# Fitting a nanobody to a DUF4224 protein

A tryptophan on a helix, in the company of leucines and charged side chains, marks the site on our target, a DUF4224 domain-containing protein from Burkholderiales. The binder is a nanobody of 118 residues. All structures and binding outcomes here are computed rather than measured.

Target sequence: MNDYLSMHELAELIGCKANQRALMMKWLTAHRWRYVVDAHGQPKVARAYRDKKLGIANEIENKKHDETPNLKAFAHA

Starting nanobody: QVQLVETGGGLVQAGGSLRLSCATSGFTSNIVAKGWYRQAPGKERELVASIFTSGYIRYADSVKGRFTISRDNAKNTISLEMNSLKPDDTAVYYCNIIRREGGFKSNWGQGTQVTVSS

Structure prediction before any mutation:
Amino acid sequence: MNDYLSMHELAELIGCKANQRALMMKWLTAHRWRYVVDAHGQPKVARAYRDKKLGIANEIENKKHDETPNLKAFAHA
Amino acid sequence: QVQLVETGGGLVQAGGSLRLSCATSGFTSNIVAKGWYRQAPGKERELVASIFTSGYIRYADSVKGRFTISRDNAKNTISLEMNSLKPDDTAVYYCNIIRREGGFKSNWGQGTQVTVSS
């Protein structure tokens, strides 16, 4: 199970092409989505976070998550 | 405007099977995901299964291995194949789409009743 969206999945979420990482990061920042940037400069959005932002989550997963935001983990927003 | 119409609900004995279908009519654009949710009396609505445009599928733990979501893009439909049904699966089942429109917006169907008798 991949914990992060692929660039293709992120492109589909945002409505852009998979090679447009600068546009992706602009969009994520402008819409206040949490993401990190890896050593290769690729934006990383957690799959569980995408599901939660879209309202696609079950009660058990919500109870397992720390509901306090860790802003340091998503400092690239 | 966008309408979602569920069909295929009904009464079935425990261990039985049903297939739900959801047809989308009207104008739709920028769909990100489609799915099935259910609500039993006195309970909150819960996810059953979602399918993203990428083909990624998510199931609730309680239905994994028993239910299968599928889609037919040519007919603008999604289906839910429900096998090994249990009384706890009794609920109104709702079709849902999530669209990119400024942010993300949902459209919901009217629901179809599934009743599983013991």
């Amino acid at each position: 199970m991949n914990d992060y969206l692929s660039m293709h999945e992120l492109a589909e979420l945002i409505g852009c092409k998979a090679n447009q990482r600068a546009l992706m990061m602009k969009w994520l920042t402008a819409h206040r989505w949490r993401y990190v940037v890896d050593a290769h400069g690729q934006p990383k959005v957690a799959r569980a976070y995408r599901d939660k932002k879209l309202g696609i989550a079950n009660e058990i997963e919500n109870k397992k998550h720390d509901e306090t935001p860790n802003l340091k983990a998503f400092a690239h927003a | 405007q966008v309408q979602l119409v569920e069909t295929g609900g009904g009464l079935v004995q425990a261990g039985g099977s049903l297939r739900l279908s959801c047809a989308t009519s009207g104008f739709t654009s920028n769909i990100v995901a489609k799915g099935w949710y259910r609500q039993a009396p006195g309970k909150e609505r819960e996810l059953v299964a979602s399918i993203f445009t990428s083909g990624y599928i998510r199931y609730a733990d309680s239905v994994k291995g028993r239910f299968t979501i599928s889609r037919d893009n040519a007919k603008n439909t999604i289906s839910l194949e429900m096998n090994s049904l249990k009384p706890d699966d009794t609920a109104v089942y709702y079709c849902n789409i999530i669209r990119r429109e400024g942010g993300f917006k949902s459209n919901w169907g009217q629901g179809t009743q599934v009743t599983v008798s013991s």

Numbering runs sequentially along each chain and follows no antibody scheme. Mutations are always in the binder, and each mutant is built on, and compared with, the best design so far.

## Tyr56Glu

Problem: Tyr56, in CDR2, rests against target Arg47. Is Tyr56Glu a gain or a loss for binding?

Solution: A predicted gain, and it is carried forward. Glu56 forms salt bridges with target Arg47 and Arg50 and touches Met1. Pairing with these arginines probably outweighs repulsion from nearby target Glu9.

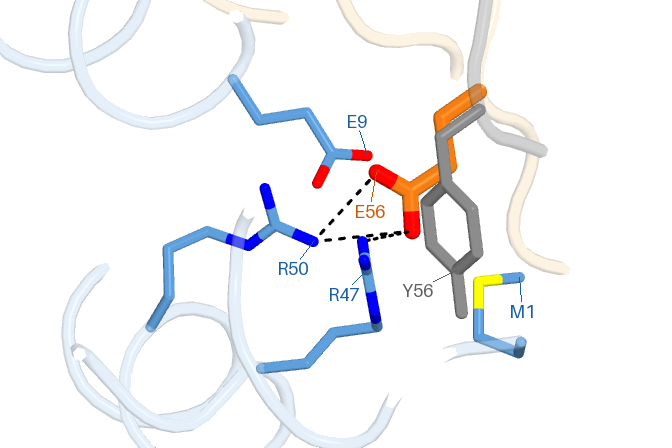
Tyr56Glu, with the old side chain gray, the new one orange, and target Met1, Glu9, Arg47 and Arg50 blue. In every panel, a dashed line is a polar contact in that particular model; the text counts only contacts that most of the models share.

## Glu56Asp + Phe104Glu

Problem: Glu56 pairs with the target arginines, while Phe104, in CDR3, nestles among target Leu13, Trp27, Trp33 and Leu54. True or false: Glu56Asp + Phe104Glu binds less tightly than the best design so far.

Solution: True, predicted binding is far weaker. Asp56 keeps the salt bridges, but Glu104 makes no lasting contact and the binder shifts. A charge is probably a poor substitute for a ring in that hydrophobic patch, though the mutations are not tested separately.

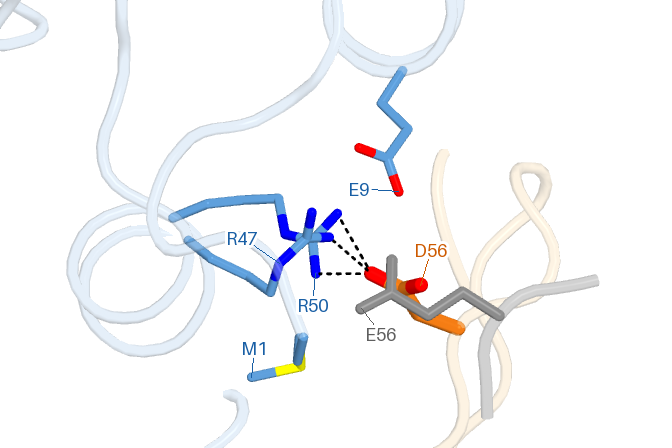
Glu56Asp beside target Met1, Glu9, Arg47 and Arg50.

## Arg58Glu + Arg100Ser

Problem: Arg58, in CDR2, forms a salt bridge with target Asp51 and touches Ile56, near Arg47 and Arg50. Arg100, in CDR3, hydrogen-bonds to the target's Glu12 backbone and lies against Ile14 and Gly15. Is Arg58Glu + Arg100Ser worth making?

Solution: Probably not; binding is predicted to fall sharply. No reliable bound arrangement emerges. Glu58 might repel target Asp51, and serine may be too short to replace Arg100.

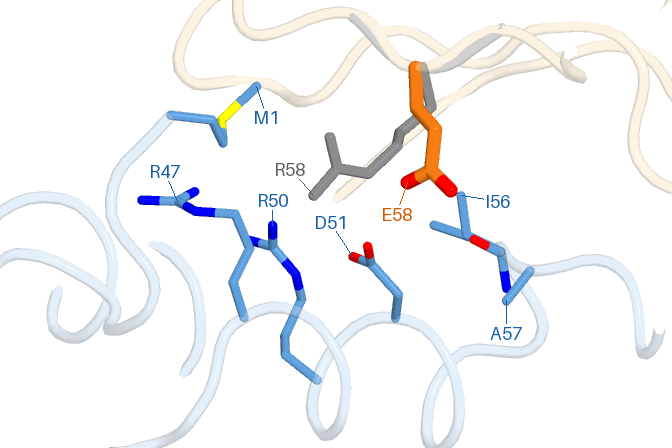
Arg58Glu overlaid on the earlier design's pose, near target Arg47, Arg50, Asp51 and Ile56.

## Arg58Tyr + Ile98Ala

Problem: Arg58 pairs with target Asp51, and Ile98, in CDR3, leans on target Leu54 and Ile56. Can you order Arg58Tyr + Ile98Ala without worrying about losing binding?

Solution: No, a large drop is expected. The complex cannot be modelled with confidence. Losing the salt bridge, the hydrophobic bulk or both could be responsible.

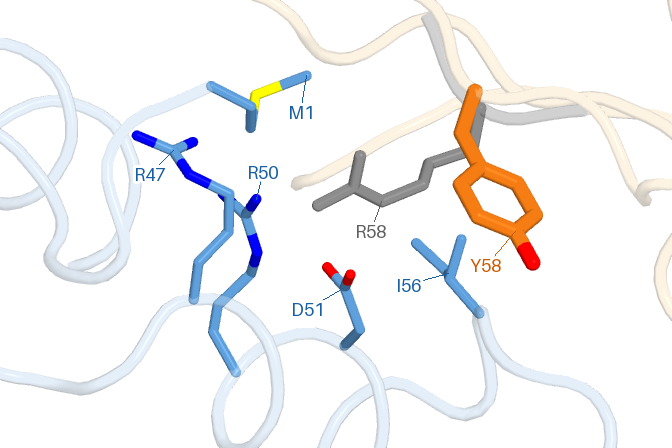
Arg58Tyr overlaid on the earlier design's pose, near target Arg50, Asp51 and Ile56.

## Gly103Leu

Problem: Gly103, in CDR3, only grazes target His31. Would you call Gly103Leu a gain or a loss?

Solution: A loss, by prediction. Leu103 settles against target His31, but binder Gly102 loses its backbone hydrogen bond to that residue. The loop may need glycine's flexibility here.

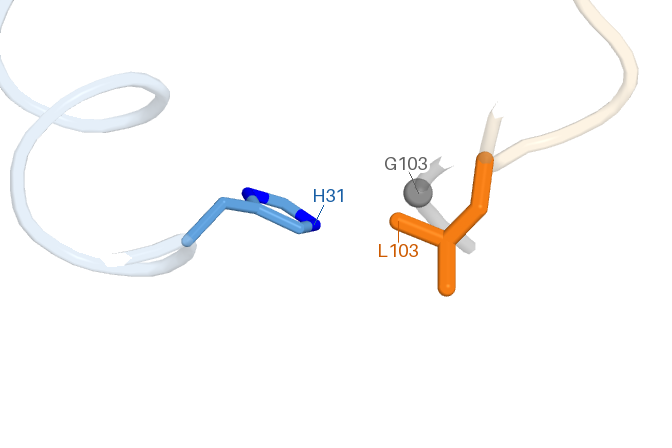
Gly103Leu beside target His31.

## Ala33Val + Ser54Ala

Problem: Ala33, in CDR1, brushes target Ile56, and Ser54, in CDR2, has no stable contact in the current design. True or false: Ala33Val + Ser54Ala weakens binding.

Solution: False; tighter binding is predicted, and both mutations are kept. Ala54 lies against target Glu9 and Glu12. Val33 has no stable contact, and binder Leu47 and Arg58 let go of target Ile56. The alanine's fit may help, but neither mutation can be credited alone.

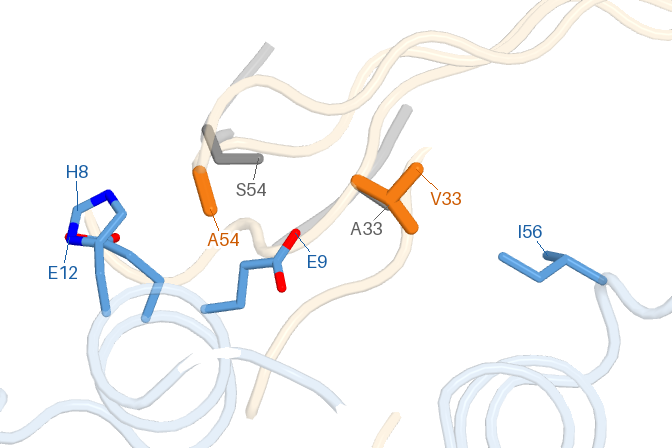
Ala33Val + Ser54Ala with target His8, Glu9, Glu12 and Ile56.

## Ile98Tyr

Problem: Ile98 now touches target Leu54. Is Ile98Tyr worth a try?

Solution: Probably not; computed binding falls steeply. Tyr98 reaches target Leu54 and Ile56, so the contacts do not explain the loss. Perhaps a bulky ring with a polar tip fits this hydrophobic spot poorly.

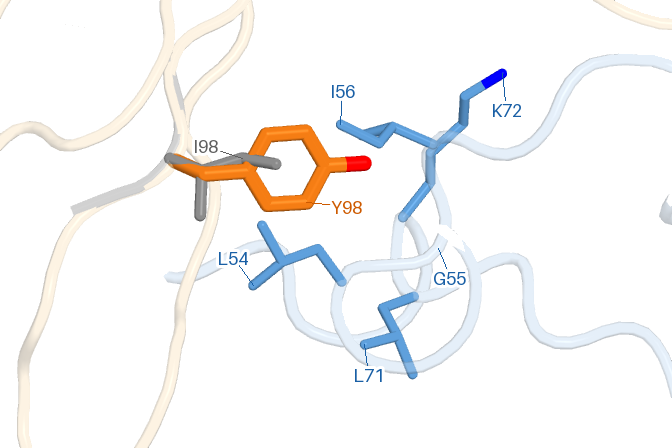
Ile98Tyr, with the old binder overlaid on the new pose, near target Leu54, Gly55 and Ile56.

## Val32Pro + Gly102Ile

Problem: Val32, in CDR1, sits against target Leu13, and the backbone of Gly102, in CDR3, hydrogen-bonds to target His31. Is Val32Pro + Gly102Ile safe to order?

Solution: No, binding is expected to drop. Pro32 only skims target Glu12 and Leu13, and Ile102 lacks the hydrogen bond. Both substitutions restrict the backbone, so either might distort its loop.

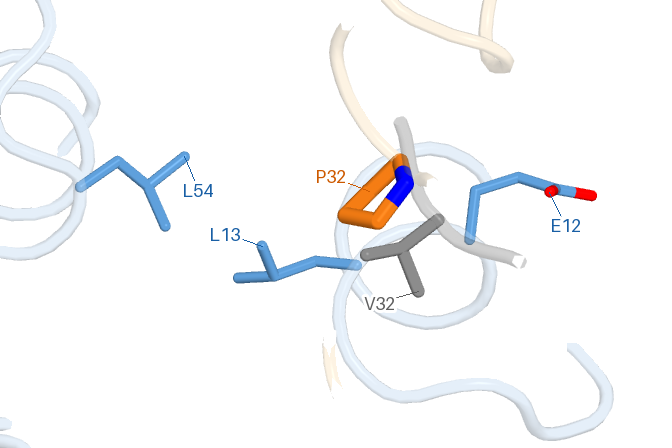
Val32Pro beside target Glu12, Leu13 and Leu54.

## Arg100Leu + Phe104Trp

Problem: Arg100 holds the target's Glu12 backbone, and Phe104 occupies the patch around target Trp27. In your view, is Arg100Leu + Phe104Trp a gain or a loss?

Solution: A large predicted loss, with no dependable placement of the binder. Leucine's side chain cannot donate a hydrogen bond, and tryptophan may crowd the patch; either could contribute.

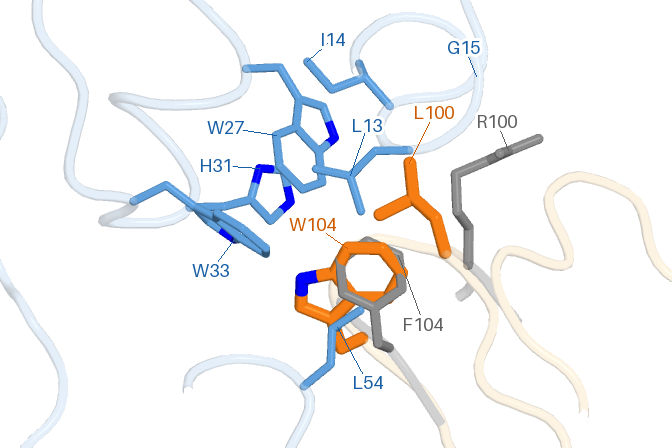
Arg100Leu + Phe104Trp with target Leu13, Ile14, Trp27, Trp33 and Leu54.

## Val32Thr + Phe52Leu

Problem: Val32 meets target Leu13, while Phe52, in CDR2, lies on target Arg50 and Ile56. True or false: Val32Thr + Phe52Leu binds less tightly.

Solution: True, and by a wide predicted margin. Leu52 keeps the same partners, but Thr32 scarcely reaches target Leu13 and Leu54. Added polarity at position 32 or the missing ring at 52 may loosen the packing.

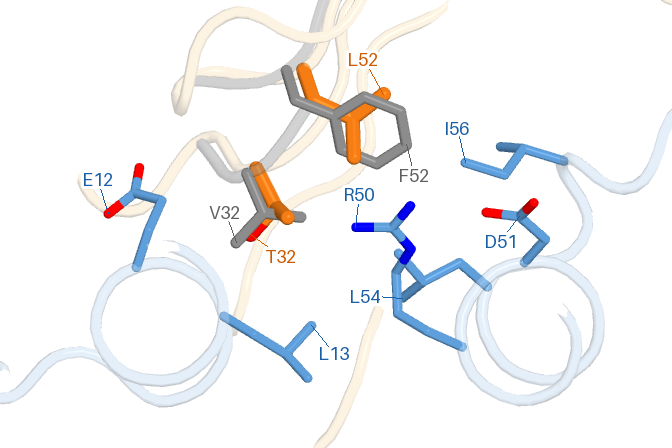
Val32Thr + Phe52Leu with target Leu13, Arg50, Leu54 and Ile56.

## Gly102Asn + Gly103Leu

Problem: Gly102 hydrogen-bonds through its backbone to target His31, which binder Gly103 brushes. Would Gly102Asn + Gly103Leu be worthwhile?

Solution: Probably not; much weaker binding is predicted. Asn102 loses the hydrogen bond, and Leu103 moves onto target Leu13, Trp27 and Leu54. Binder Phe104 leaves target Leu13, Trp27 and Trp33 and picks up Lys53, suggesting that a rearranged loop displaces the ring.

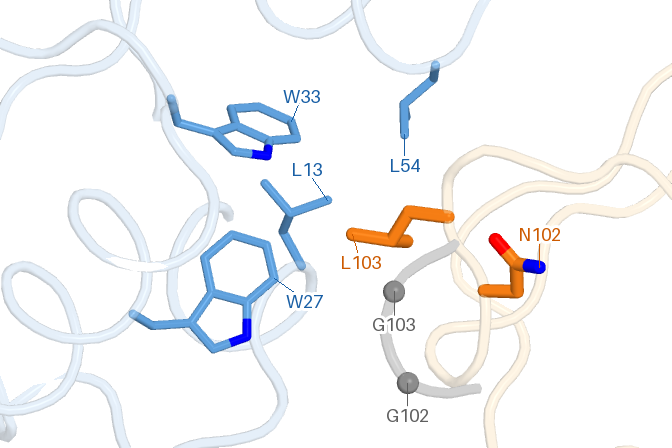
Gly102Asn + Gly103Leu, with the old binder overlaid on the new pose, near target Leu13, Trp27, Trp33 and Leu54.

## Ser50Val + Arg58Lys

Problem: Ser50, in CDR2, has no lasting contact, and Arg58 pairs with target Asp51 close to target Arg50. Can you order Ser50Val + Arg58Lys without sacrificing binding?

Solution: Yes, binding is expected to improve, and this becomes the best design so far. Lys58 keeps the salt bridge without the close approach to target Arg50, which may ease repulsion. Val50 makes no lasting contact but could help indirectly.

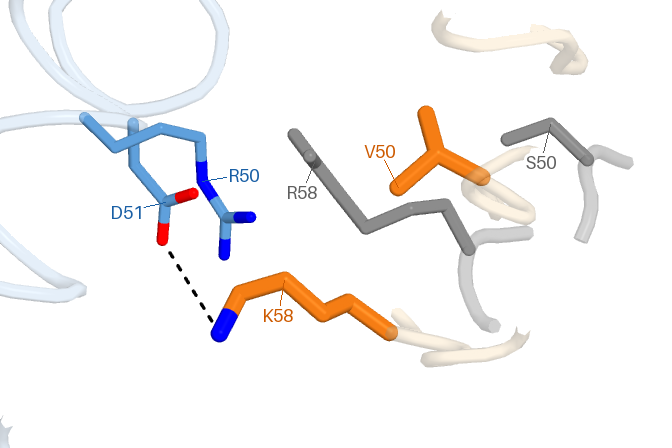
Ser50Val + Arg58Lys beside target Arg50 and Asp51.

## Arg100Tyr + Phe104Tyr

Problem: Arg100 engages target Glu12, Ile14 and Gly15, and Phe104 sits in the hydrophobic patch. Is Arg100Tyr + Phe104Tyr a gain or a loss?

Solution: A loss, as modelled. Tyr104 retains the patch and adds a hydrogen bond to the target's Leu13 backbone. Tyr100 turns to target Trp27 and hydrogen-bonds to His31, and the binder shifts. These new bonds may not repay the loss of the arginine's contacts.

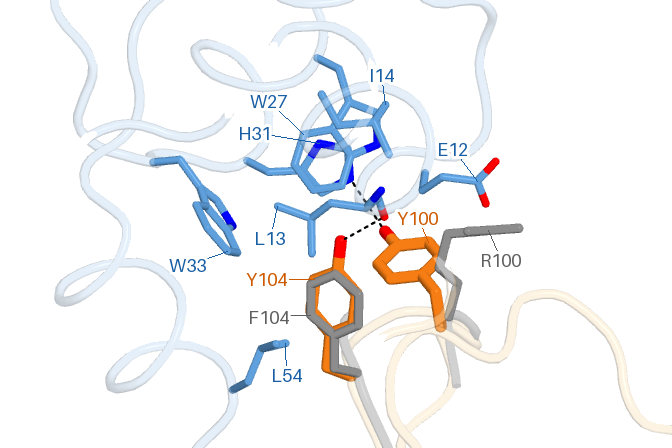
Arg100Tyr + Phe104Tyr with target Glu12, Leu13, Trp27, His31 and Trp33.

## Asn96Asp + Arg100Asp

Problem: Asn96, in CDR3, has no consistent target partner, while Arg100 bonds to the target's Glu12 backbone. True or false: Asn96Asp + Arg100Asp loosens binding.

Solution: True, the predicted loss is large. Asp100 merely grazes target Trp27, while binder Thr53 and Ile98 lose target Glu12 and Leu54, respectively. Aspartate cannot donate arginine's hydrogen bond, and added negative charge may be unwelcome near target Glu12.

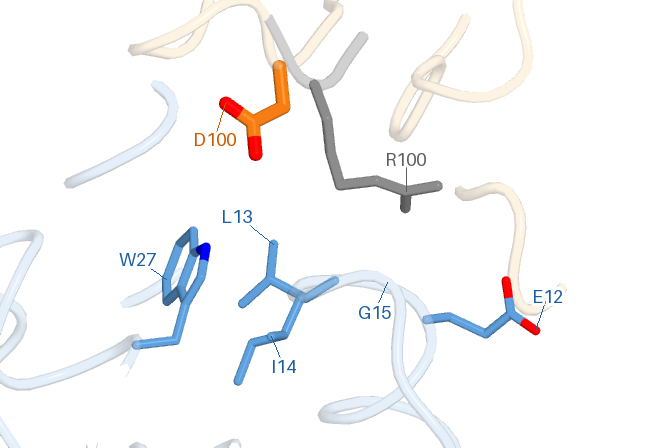
Arg100Asp beside target Glu12, Leu13, Ile14, Gly15 and Trp27.

## Ser106Thr

Problem: Ser106, in CDR3, makes no persistent contact with the target. Is Ser106Thr worth it?

Solution: Not for binding; little change is expected, and serine stays. Thr106 finds no regular partner either, which probably explains the result.

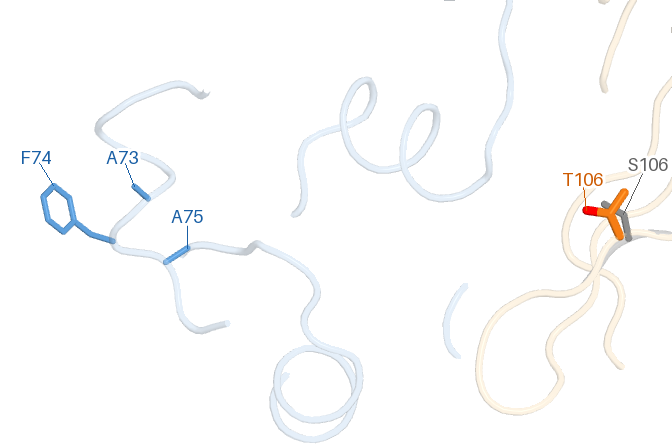
Ser106Thr with target Ala73, Phe74 and Ala75.

## Gly102Ser

Problem: In the best design so far, Gly102 no longer has a stable target contact. Can you order Gly102Ser without fear of losing binding?

Solution: Yes, binding is predicted to hold steady, though the mutation is not adopted. Ser102 also lacks a stable contact. The binder shifts and its Thr53 leaves target Glu12, but a small side chain seems tolerable here.

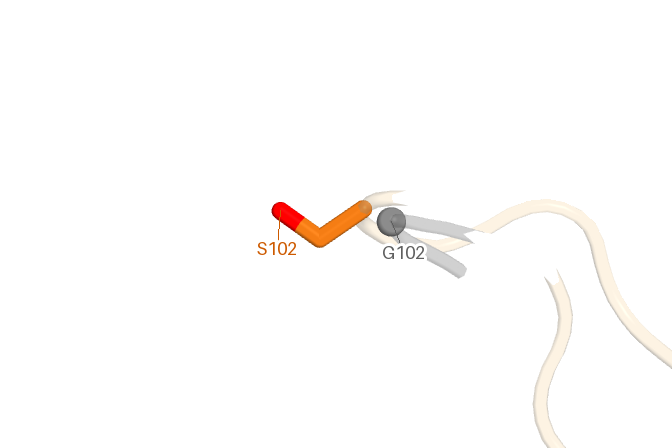
Gly102Ser, with no target residue close enough to be drawn.

## Phe104Ala

Problem: Phe104 contacts target Leu13, Trp27, Trp33 and Leu54. Would you judge Phe104Ala a gain or a loss?

Solution: A predicted loss. Ala104 loses hold of the patch and the binder shifts, although its Arg100 gains hydrogen bonds to the target backbone at Leu13 and Ile14. This single mutation suggests that the ring's packing matters in its own right.

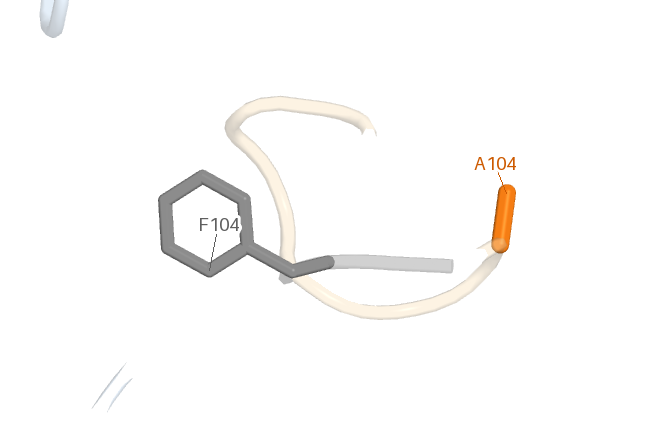
Phe104Ala, with the old binder overlaid on the new pose and no target residue close enough to be drawn.

## What this target wants

The best design overall carries Ala33Val + Ser50Val + Ser54Ala + Tyr56Glu + Arg58Lys. It is predicted to bind far better than the starting nanobody, with a confidently modelled interface.

Final sequence: QVQLVETGGGLVQAGGSLRLSCATSGFTSNIVVKGWYRQAPGKERELVAVIFTAGEIKYADSVKGRFTISRDNAKNTISLEMNSLKPDDTAVYYCNIIRREGGFKSNWGQGTQVTVSS

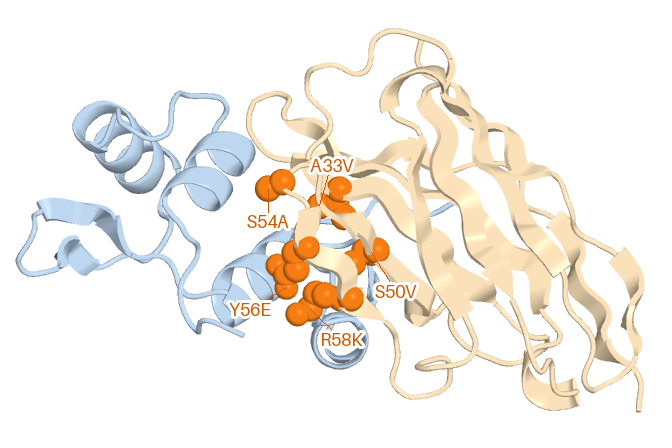
The whole final complex, with the target pale blue, the binder pale orange, and side chains that differ from the start as orange spheres.

In CDR2, the predictions favor matched charges: glutamate at 56 for target Arg47 and Arg50, and lysine at 58 for target Asp51. Alongside them, binder Phe52 covers target Arg50 and Ile56, while binder Thr53 and Ala54 meet target Glu12. Of the retained mutations, only Tyr56Glu is tested alone.

On the hydrophobic surface, they favor phenylalanine at 104 for target Leu13, Trp27, Trp33 and Leu54, and isoleucine at 98 for target Leu54 and Ile56. In the final model, binder Val32 and Val33 touch target Leu13 and Ile56, respectively. Arginine at 100 supplies a long hydrogen-bond donor for the target backbone; every mutant replacing it fares worse, though each carries another mutation too.

The predictions argue against removing the ring at 104, putting tyrosine at 98 or replacing Gly103 with leucine. Less directly, they also discourage giving up the positive charges at 58 and 100.